Q: The target is peptide methionine sulfoxide reductase from Alphaproteobacteria.

Target sequence: MSAPNAFLNAFFAIPKGSSTGRAHGRRYIVSRTEFSDGKSQKLVARALDGRDYISLNLYLTKRGSLLHPCEMPAEKVTEFVLDLAPDT

Starting minibinder: SLQEQFAYIVEALKDDVQSGEITQENFFEILLDLLNEYPTDENRQAIYDAVKQAGLDVDDFKIFIVKNQ

Predicted complex (target, then binder):
């Protein structure tokens, strides 16, 4: 399923590499990594209090940007990305 | 479902390698990522089928796996 434009805008606003941000009253260390000449994107975020973990892949294909959460509901990763306020 | 989403991603990647949108190396890299996250016999076979359907050699993919683990 292709990710909507609002998600894509928020996702790519996250700095490549390691960064920090806030979502839902928690602070996260966030990592956005590119692979396969940019066609594969991975986002991992860990709450500093250890109480939350986010993991998803995003694949850029001709059919669309395909969101693939890693062992968690798509709603969880989508809400996180849409709500994340990067610190920088 | 997760299985339907997995199949859709694999089909999209197959189409992209066939069209030249991604390279064989890109295709194998992403397929290996998918296999590592969802290592069921069903998913492994679906990946092998996609490699074959893309006109590529499944043994080349298996070698790729060994070299990249």
């Amino acid at each position: 399923m292709s990710a909507p434009n609002a998600f894509l805008n928020a996702f790519f606003a996250i700095p490549k590499g390691s960064s920090t941000g806030r979502a839902h009253g928690r602070r996260y260390i966030v990592s956005r990594t590119e692979f396969s000449d940019g066609k594969s994107q991975k986002l991992v975020a860990r709450a500093l209090d250890g109480r939350d973990y986010i993991s998803l892949n995003l694949y850029l294909t001709k059919r669309g940007s395909l969101l693939h959460p890693c062992e968690m509901p798509a709603e969880k990763v989508t809400e996180f990305v849409l709500d994340l306020a990067p610190d920088t | 479902s997760l299985q339907e989403q997995f199949a859709y991603i694999v089909e999209a990647l197959k189409d992209d390698v066939q069209s030249g949108e991604i390279t064989q190396e890109n295709f194998f890299e992403i397929l290996l990522d998918l296999l590592n996250e969802y290592p069921t016999d069903e998913n492994r076979q679906a990946i092998y089928d996609a490699v074959k359907q893309a006109g590529l050699d499944v043994d080349d993919f298996k070698i790729f796996i060994v070299k990249n683990q």

A: All structures and binding changes here are computed predictions, not measurements.

Q: What does I9E+E21Q do to the binder?

A: Predicted binding is much weaker, and the mutant cannot be placed reliably on the target. In the starting design, our template, Ile9 rests against target Tyr59, Leu66 and His68, while binder Glu21 forms a salt bridge with target Lys39. Burying a charge in that largely hydrophobic patch is probably costly, but losing the ion pair may matter too.

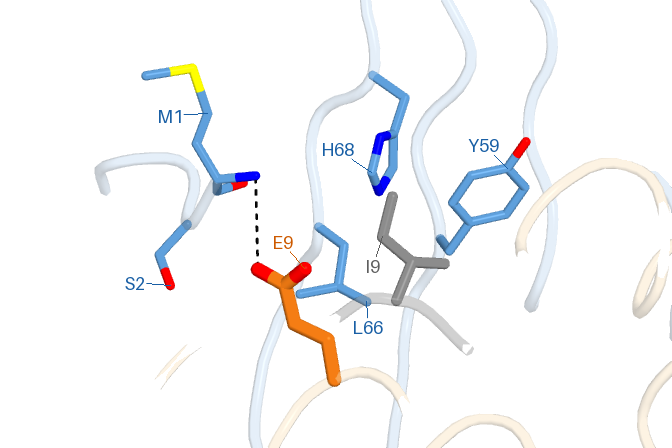
I9E near target Met1, Tyr59, Leu66 and His68, with the old side chain gray, the new one orange and target residues blue. In every panel, a dashed line is a polar contact in that particular model; only those that persist from model to model count as bonds in the text.

Q: What about I30L, in the second helix?

A: Predicted affinity decreases sharply. Binder Ile30 fits against target Ser36, Ser40 and Tyr59, whereas leucine yields no dependable complex. The two side chains are alike in size and hydrophobicity, so the position of the branch may be the problem.

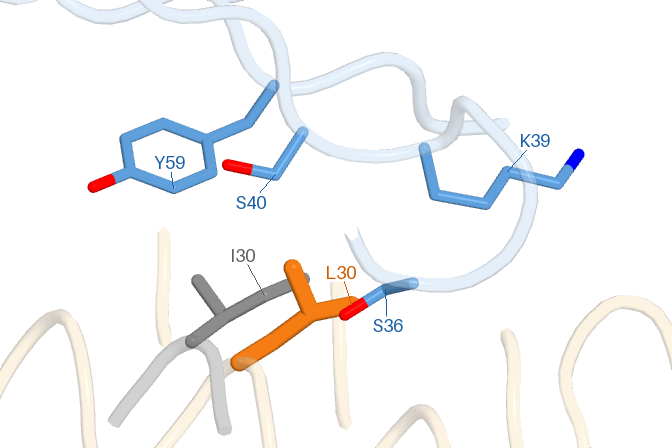
I30L beside target Ser36, Lys39, Ser40 and Tyr59.

Q: How does Y8S fare?

A: It is expected to reduce affinity. Tyr8, on the binder's first helix, lies against target Arg63 and Leu66, while serine only grazes Leu66. The ring presumably covers the leucine and the arginine's long side chain in a way that a small polar residue cannot.

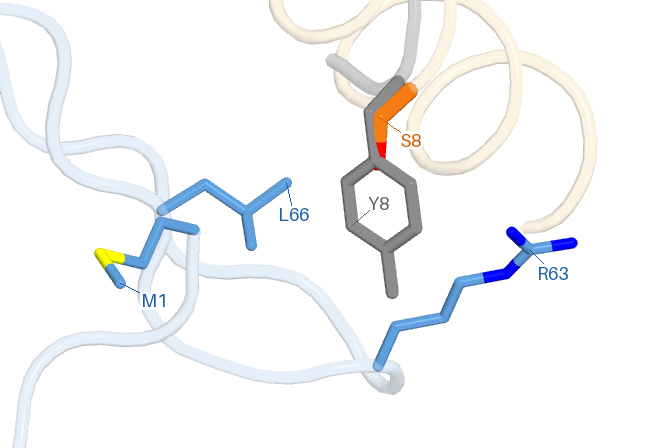
Y8S with target Met1, Arg63 and Leu66.

Q: And I9F+L13S?

A: The modelled interface deteriorates severely, leaving no trustworthy binding arrangement. Phenylalanine may crowd the space that binder Ile9 fills among target Tyr59, Leu66 and His68. Binder Leu13 only brushes target Thr61, but serine there could loosen the binder's own fold. Either replacement could be responsible.

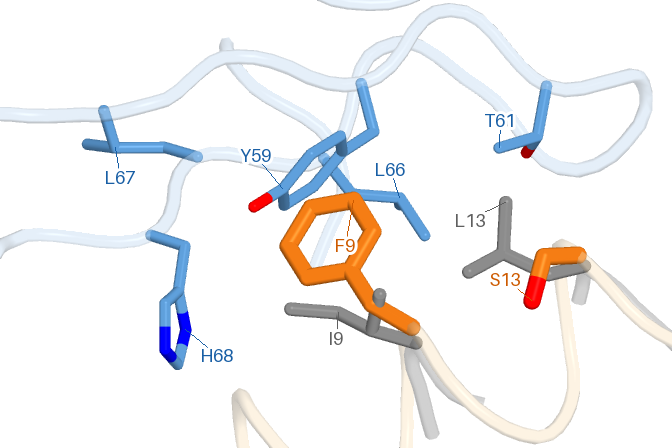
I9F+L13S laid onto the template's pose, with target Tyr59, Thr61, Leu66 and His68.

Q: What happens with Q5K+I30F?

A: Predicted binding is far weaker, and the mutant's placement is uncertain. Binder Gln5 hydrogen-bonds to target His68 and the backbone of Leu67, a pattern lysine may not reproduce. A rigid ring replacing binder Ile30 might also fit poorly beside target Ser40 and Tyr59. The two effects cannot be separated.

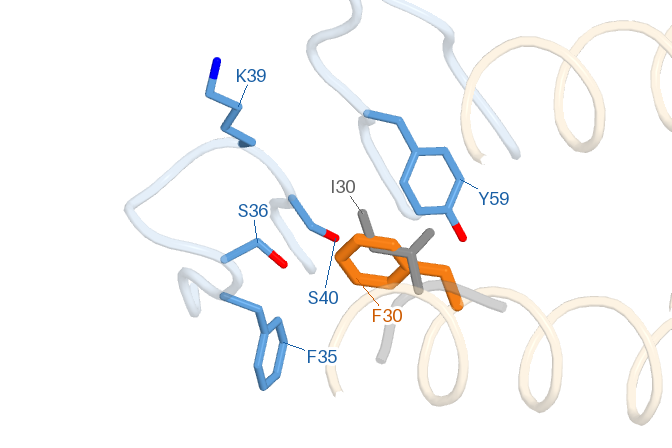
I30F among target Phe35, Ser36, Lys39, Ser40 and Tyr59.

Q: What is the effect of A12E?

A: This replacement is expected to reduce affinity greatly. Binder Ala12 tucks against target Thr61 and Arg63. Glutamate could in principle pair with the arginine, yet no convincing complex emerges, which suggests there is too little room for a longer, charged side chain.

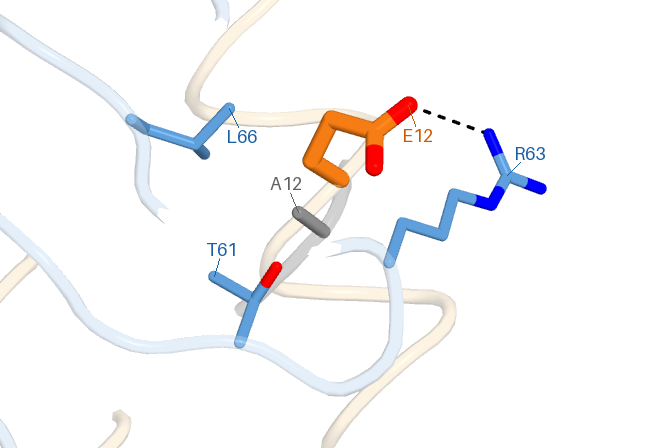
A12E facing target Thr61, Arg63 and Leu66.

Q: How does Y8V compare with the template?

A: Predicted affinity decreases. Valine touches target Met1 but gives up the contacts that binder Tyr8 makes with target Arg63 and Leu66. Since both serine and valine fall short, this position seems to need reach and breadth beyond simple hydrophobicity.

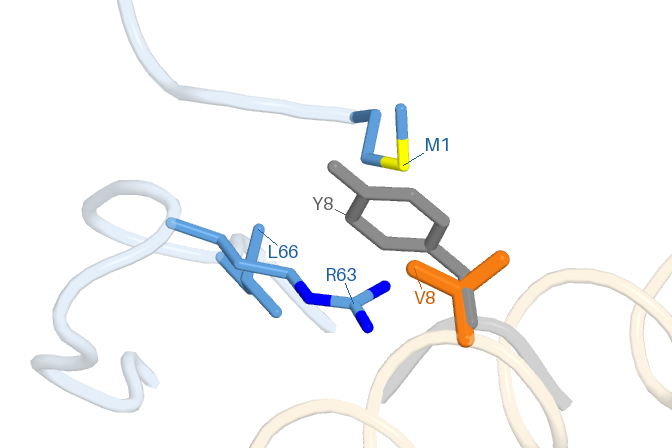
Y8V with target Met1, Arg63 and Leu66.

Q: What comes of N26E+E37K?

A: The modelled interface deteriorates badly, and the binder has no clear position. In the template, Asn26 touches target Ser36 and hydrogen-bonds to target Asp37, while binder Glu37 forms a salt bridge with target Lys42. Each replacement would bring like charges together, so repulsion is plausible at either site.

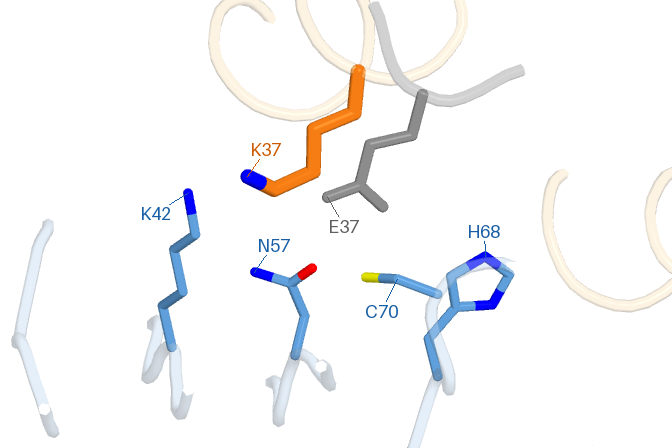
E37K near target Lys42, Asn57, His68 and Cys70.

Q: And D15W+D16Q?

A: Predicted binding is much weaker, with no reliable structure to inspect. Binder Asp15 pairs with target Arg63, and binder Asp16 sits against target Thr61 and Lys62, hydrogen-bonding to the latter's backbone. Removing both acids probably undermines the match to this positively charged loop, though tryptophan's bulk could also interfere.

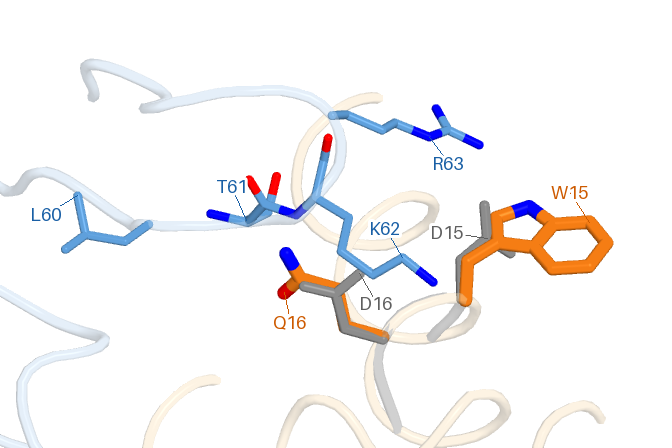
D15W+D16Q laid onto the template's pose, beside target Thr61, Lys62 and Arg63.

Q: What does Y38N do?

A: Predicted affinity is about the same, so the starting design remains the template. Tyr38, in a binder loop, leans on target His68 and hydrogen-bonds to it. Asparagine retains only the hydrogen bond, while binder Asp33 gains one to target Asn57. The ring appears dispensable.

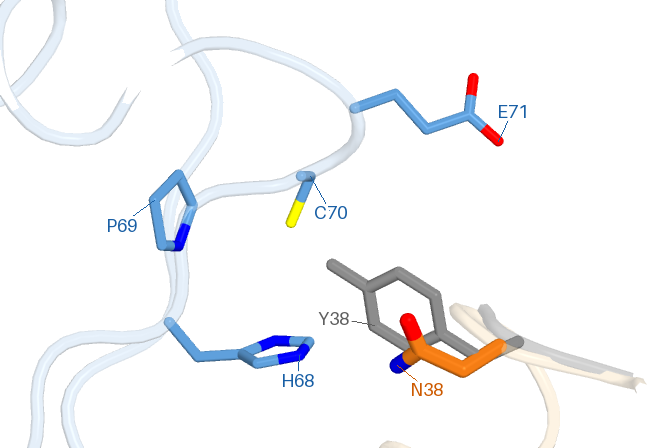
Y38N near target His68, Pro69, Cys70 and Glu71.

Q: What about Q5R+Y38R?

A: Predicted binding is much stronger, and this mutant becomes the template. Like glutamine, binder Arg5 hydrogen-bonds to the backbone of target Leu67. It loses the hydrogen bond to target His68 but lies along Met1, His68 and Pro69. Binder Arg38 gives up tyrosine's hold on target His68 and finds no stable partner. Elsewhere, binder Tyr8 reaches target Met1 and binder Glu37 meets target His68. The contacts point toward Arg5, but neither replacement is assessed alone, so the credit belongs to the pair.

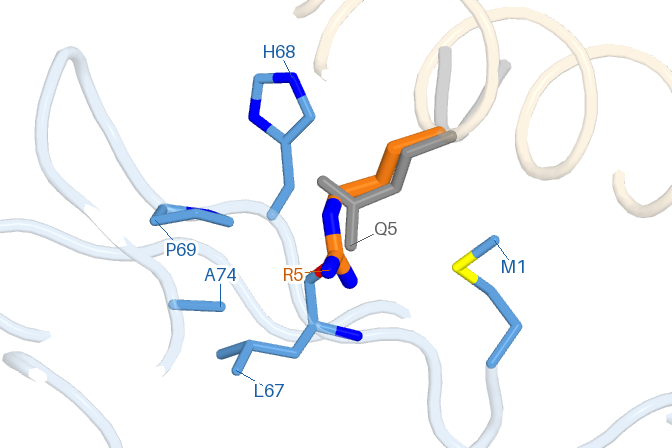
Q5R with target Met1, Leu67, His68 and Pro69.

Q: How does E37L fare on this template?

A: Predicted affinity decreases steeply, and no well-defined complex remains. Here binder Glu37 contacts target His68 and Cys70, close to the like charge of target Glu71. Leucine would remove that repulsion, so these contacts do not readily explain the loss. The site may need a polar side chain.

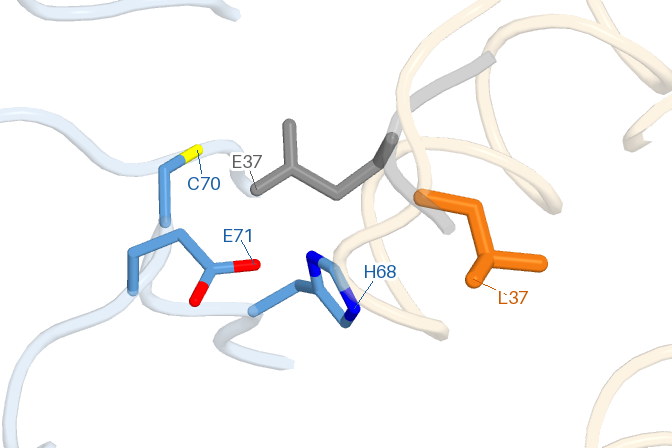
E37L laid onto the template's pose, near target His68, Cys70 and Glu71.

Q: What happens with D33T?

A: Predicted binding is essentially unchanged, and the template keeps Asp33. That aspartate hydrogen-bonds to target Tyr59, whereas threonine only skims target Asn57 and Tyr59. Binder Glu29 gains a hydrogen bond to the backbone of target Ser36, and binder Arg5 loses touch with target Pro69, so the shifts may cancel.

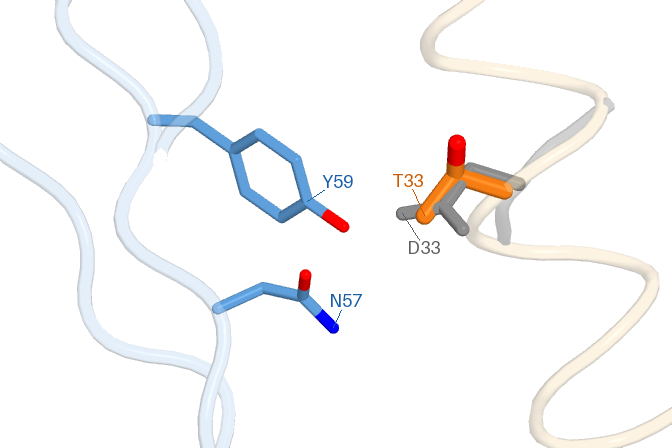
D33T beside target Asn57 and Tyr59.

Q: And I30M?

A: The modelled interface improves, and Met30 joins the template. It keeps isoleucine's contacts with target Ser36, Ser40 and Tyr59 and also reaches Lys39. Farther away, binder Arg38 gains a salt bridge with target Glu71. A flexible, unbranched chain may follow this surface better than isoleucine, leucine or phenylalanine, although the latter two are judged on the starting design, and phenylalanine only alongside another replacement.

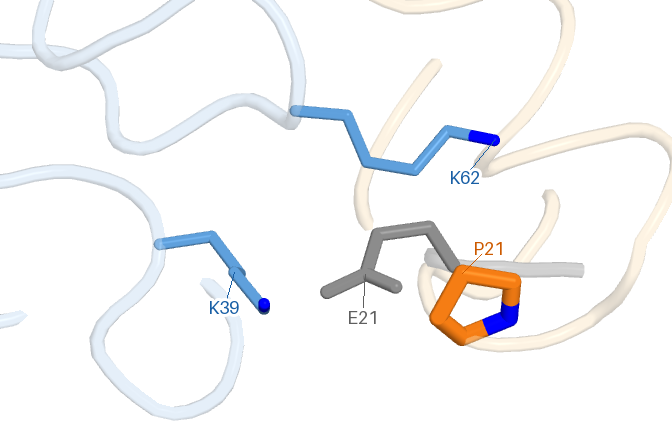
E21P laid onto the template's pose, near target Lys39 and Lys62.



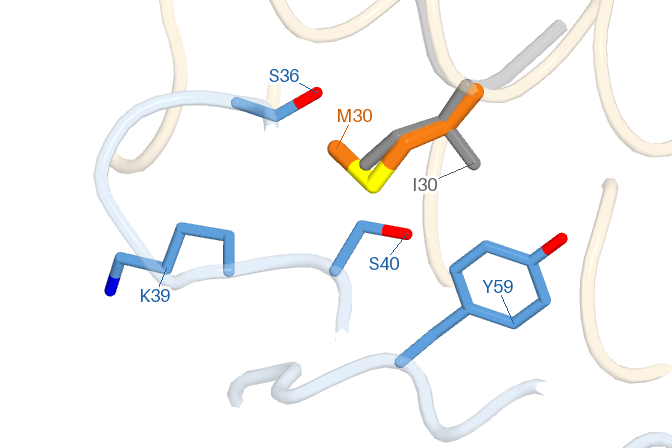
I30M beside target Ser36, Lys39, Ser40 and Tyr59.

Q: How does E21P+L34R compare with the preceding template, the one still carrying Ile30?

A: It is expected to reduce affinity drastically, gives no credible complex and is not carried forward. Proline removes binder Glu21's salt bridge with target Lys39 and may distort the binder loop beside target Lys62. Arginine puts a charge where binder Leu34 covers target Tyr59 and His68. Both are plausible causes.

Q: What does D33T do with Met30 in place?

A: Predicted affinity increases, and Thr33 enters the template. Binder Asp33 now hydrogen-bonds to target Asn57 and Tyr59, and threonine keeps only the Tyr59 bond. However, the backbones of binder Glu21 and Leu34 gain hydrogen bonds to target Lys39 and Tyr59, respectively, and binder Glu29 meets target Phe35, while binder Glu37 leaves target His68. The same replacement is neutral alongside Ile30, so its benefit may depend on how Met30 seats the helix.

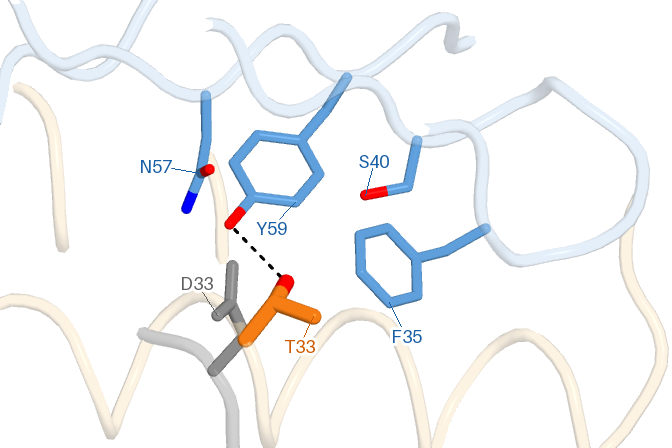
D33T with target Phe35, Ser40, Asn57 and Tyr59.

Q: What about T33W?

A: Predicted binding is weaker, so Thr33 stays. Tryptophan reaches target Phe35 and Lys42 but forfeits the hydrogen bond to target Tyr59. Binder Glu37 regains target His68, yet binder Glu21 loses its backbone bond to target Lys39, and binder Arg38 its salt bridge with target Glu71. The large ring probably shifts the binder enough to disturb distant contacts.

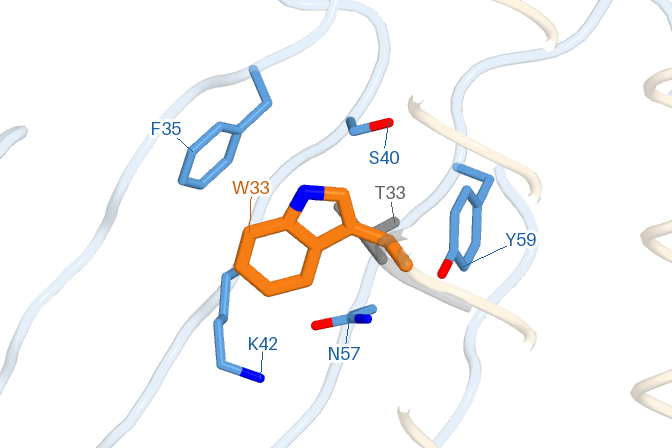
T33W among target Phe35, Lys42, Asn57 and Tyr59.

Q: Which design is best overall?

A: The one carrying Q5R+I30M+D33T+Y38R, whose predicted binding is far stronger than the starting design's.

Final sequence: SLQERFAYIVEALKDDVQSGEITQENFFEMLLTLLNERPTDENRQAIYDAVKQAGLDVDDFKIFIVKNQ

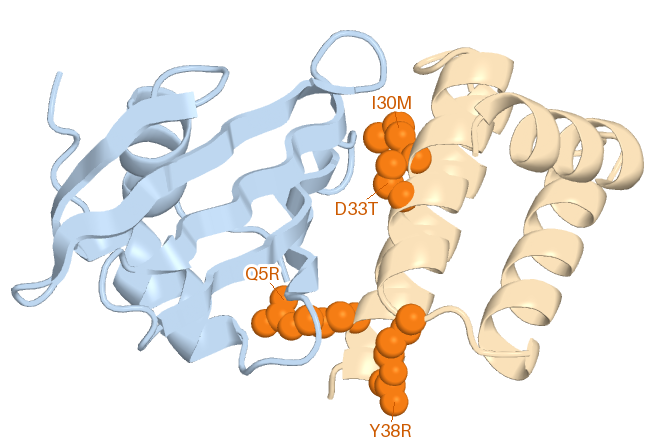
The whole final complex, with the target pale blue, the binder pale orange and side chains that differ from the start as orange spheres.

Q: What does this target want from a binder?

A: The predictions favor a closely fitted hydrophobic center, with binder Ile9, Met30 and Leu34 around target Tyr59, a broad Tyr8 over target Arg63 and Leu66, and a small Ala12 against target Thr61. Alongside the flexible Met30, they prefer a compact hydrogen-bonding threonine at binder position 33.

Around that center, they favor complementary polar groups: binder Asp15, Asp16 and Glu21 facing target Arg63, Lys62 and Lys39, neutral Asn26 beside target Asp37, and binder Glu37 near target Lys42. Binder Arg5 and Arg38 are favored together, reaching the target's Leu67 backbone and Glu71 in the final design. Most of these polar preferences rest on paired replacements, so their individual weights are uncertain.

They argue against new charges in the binder's central contacts, shrinking Tyr8, leucine at position 30 or 37, and tryptophan at position 33.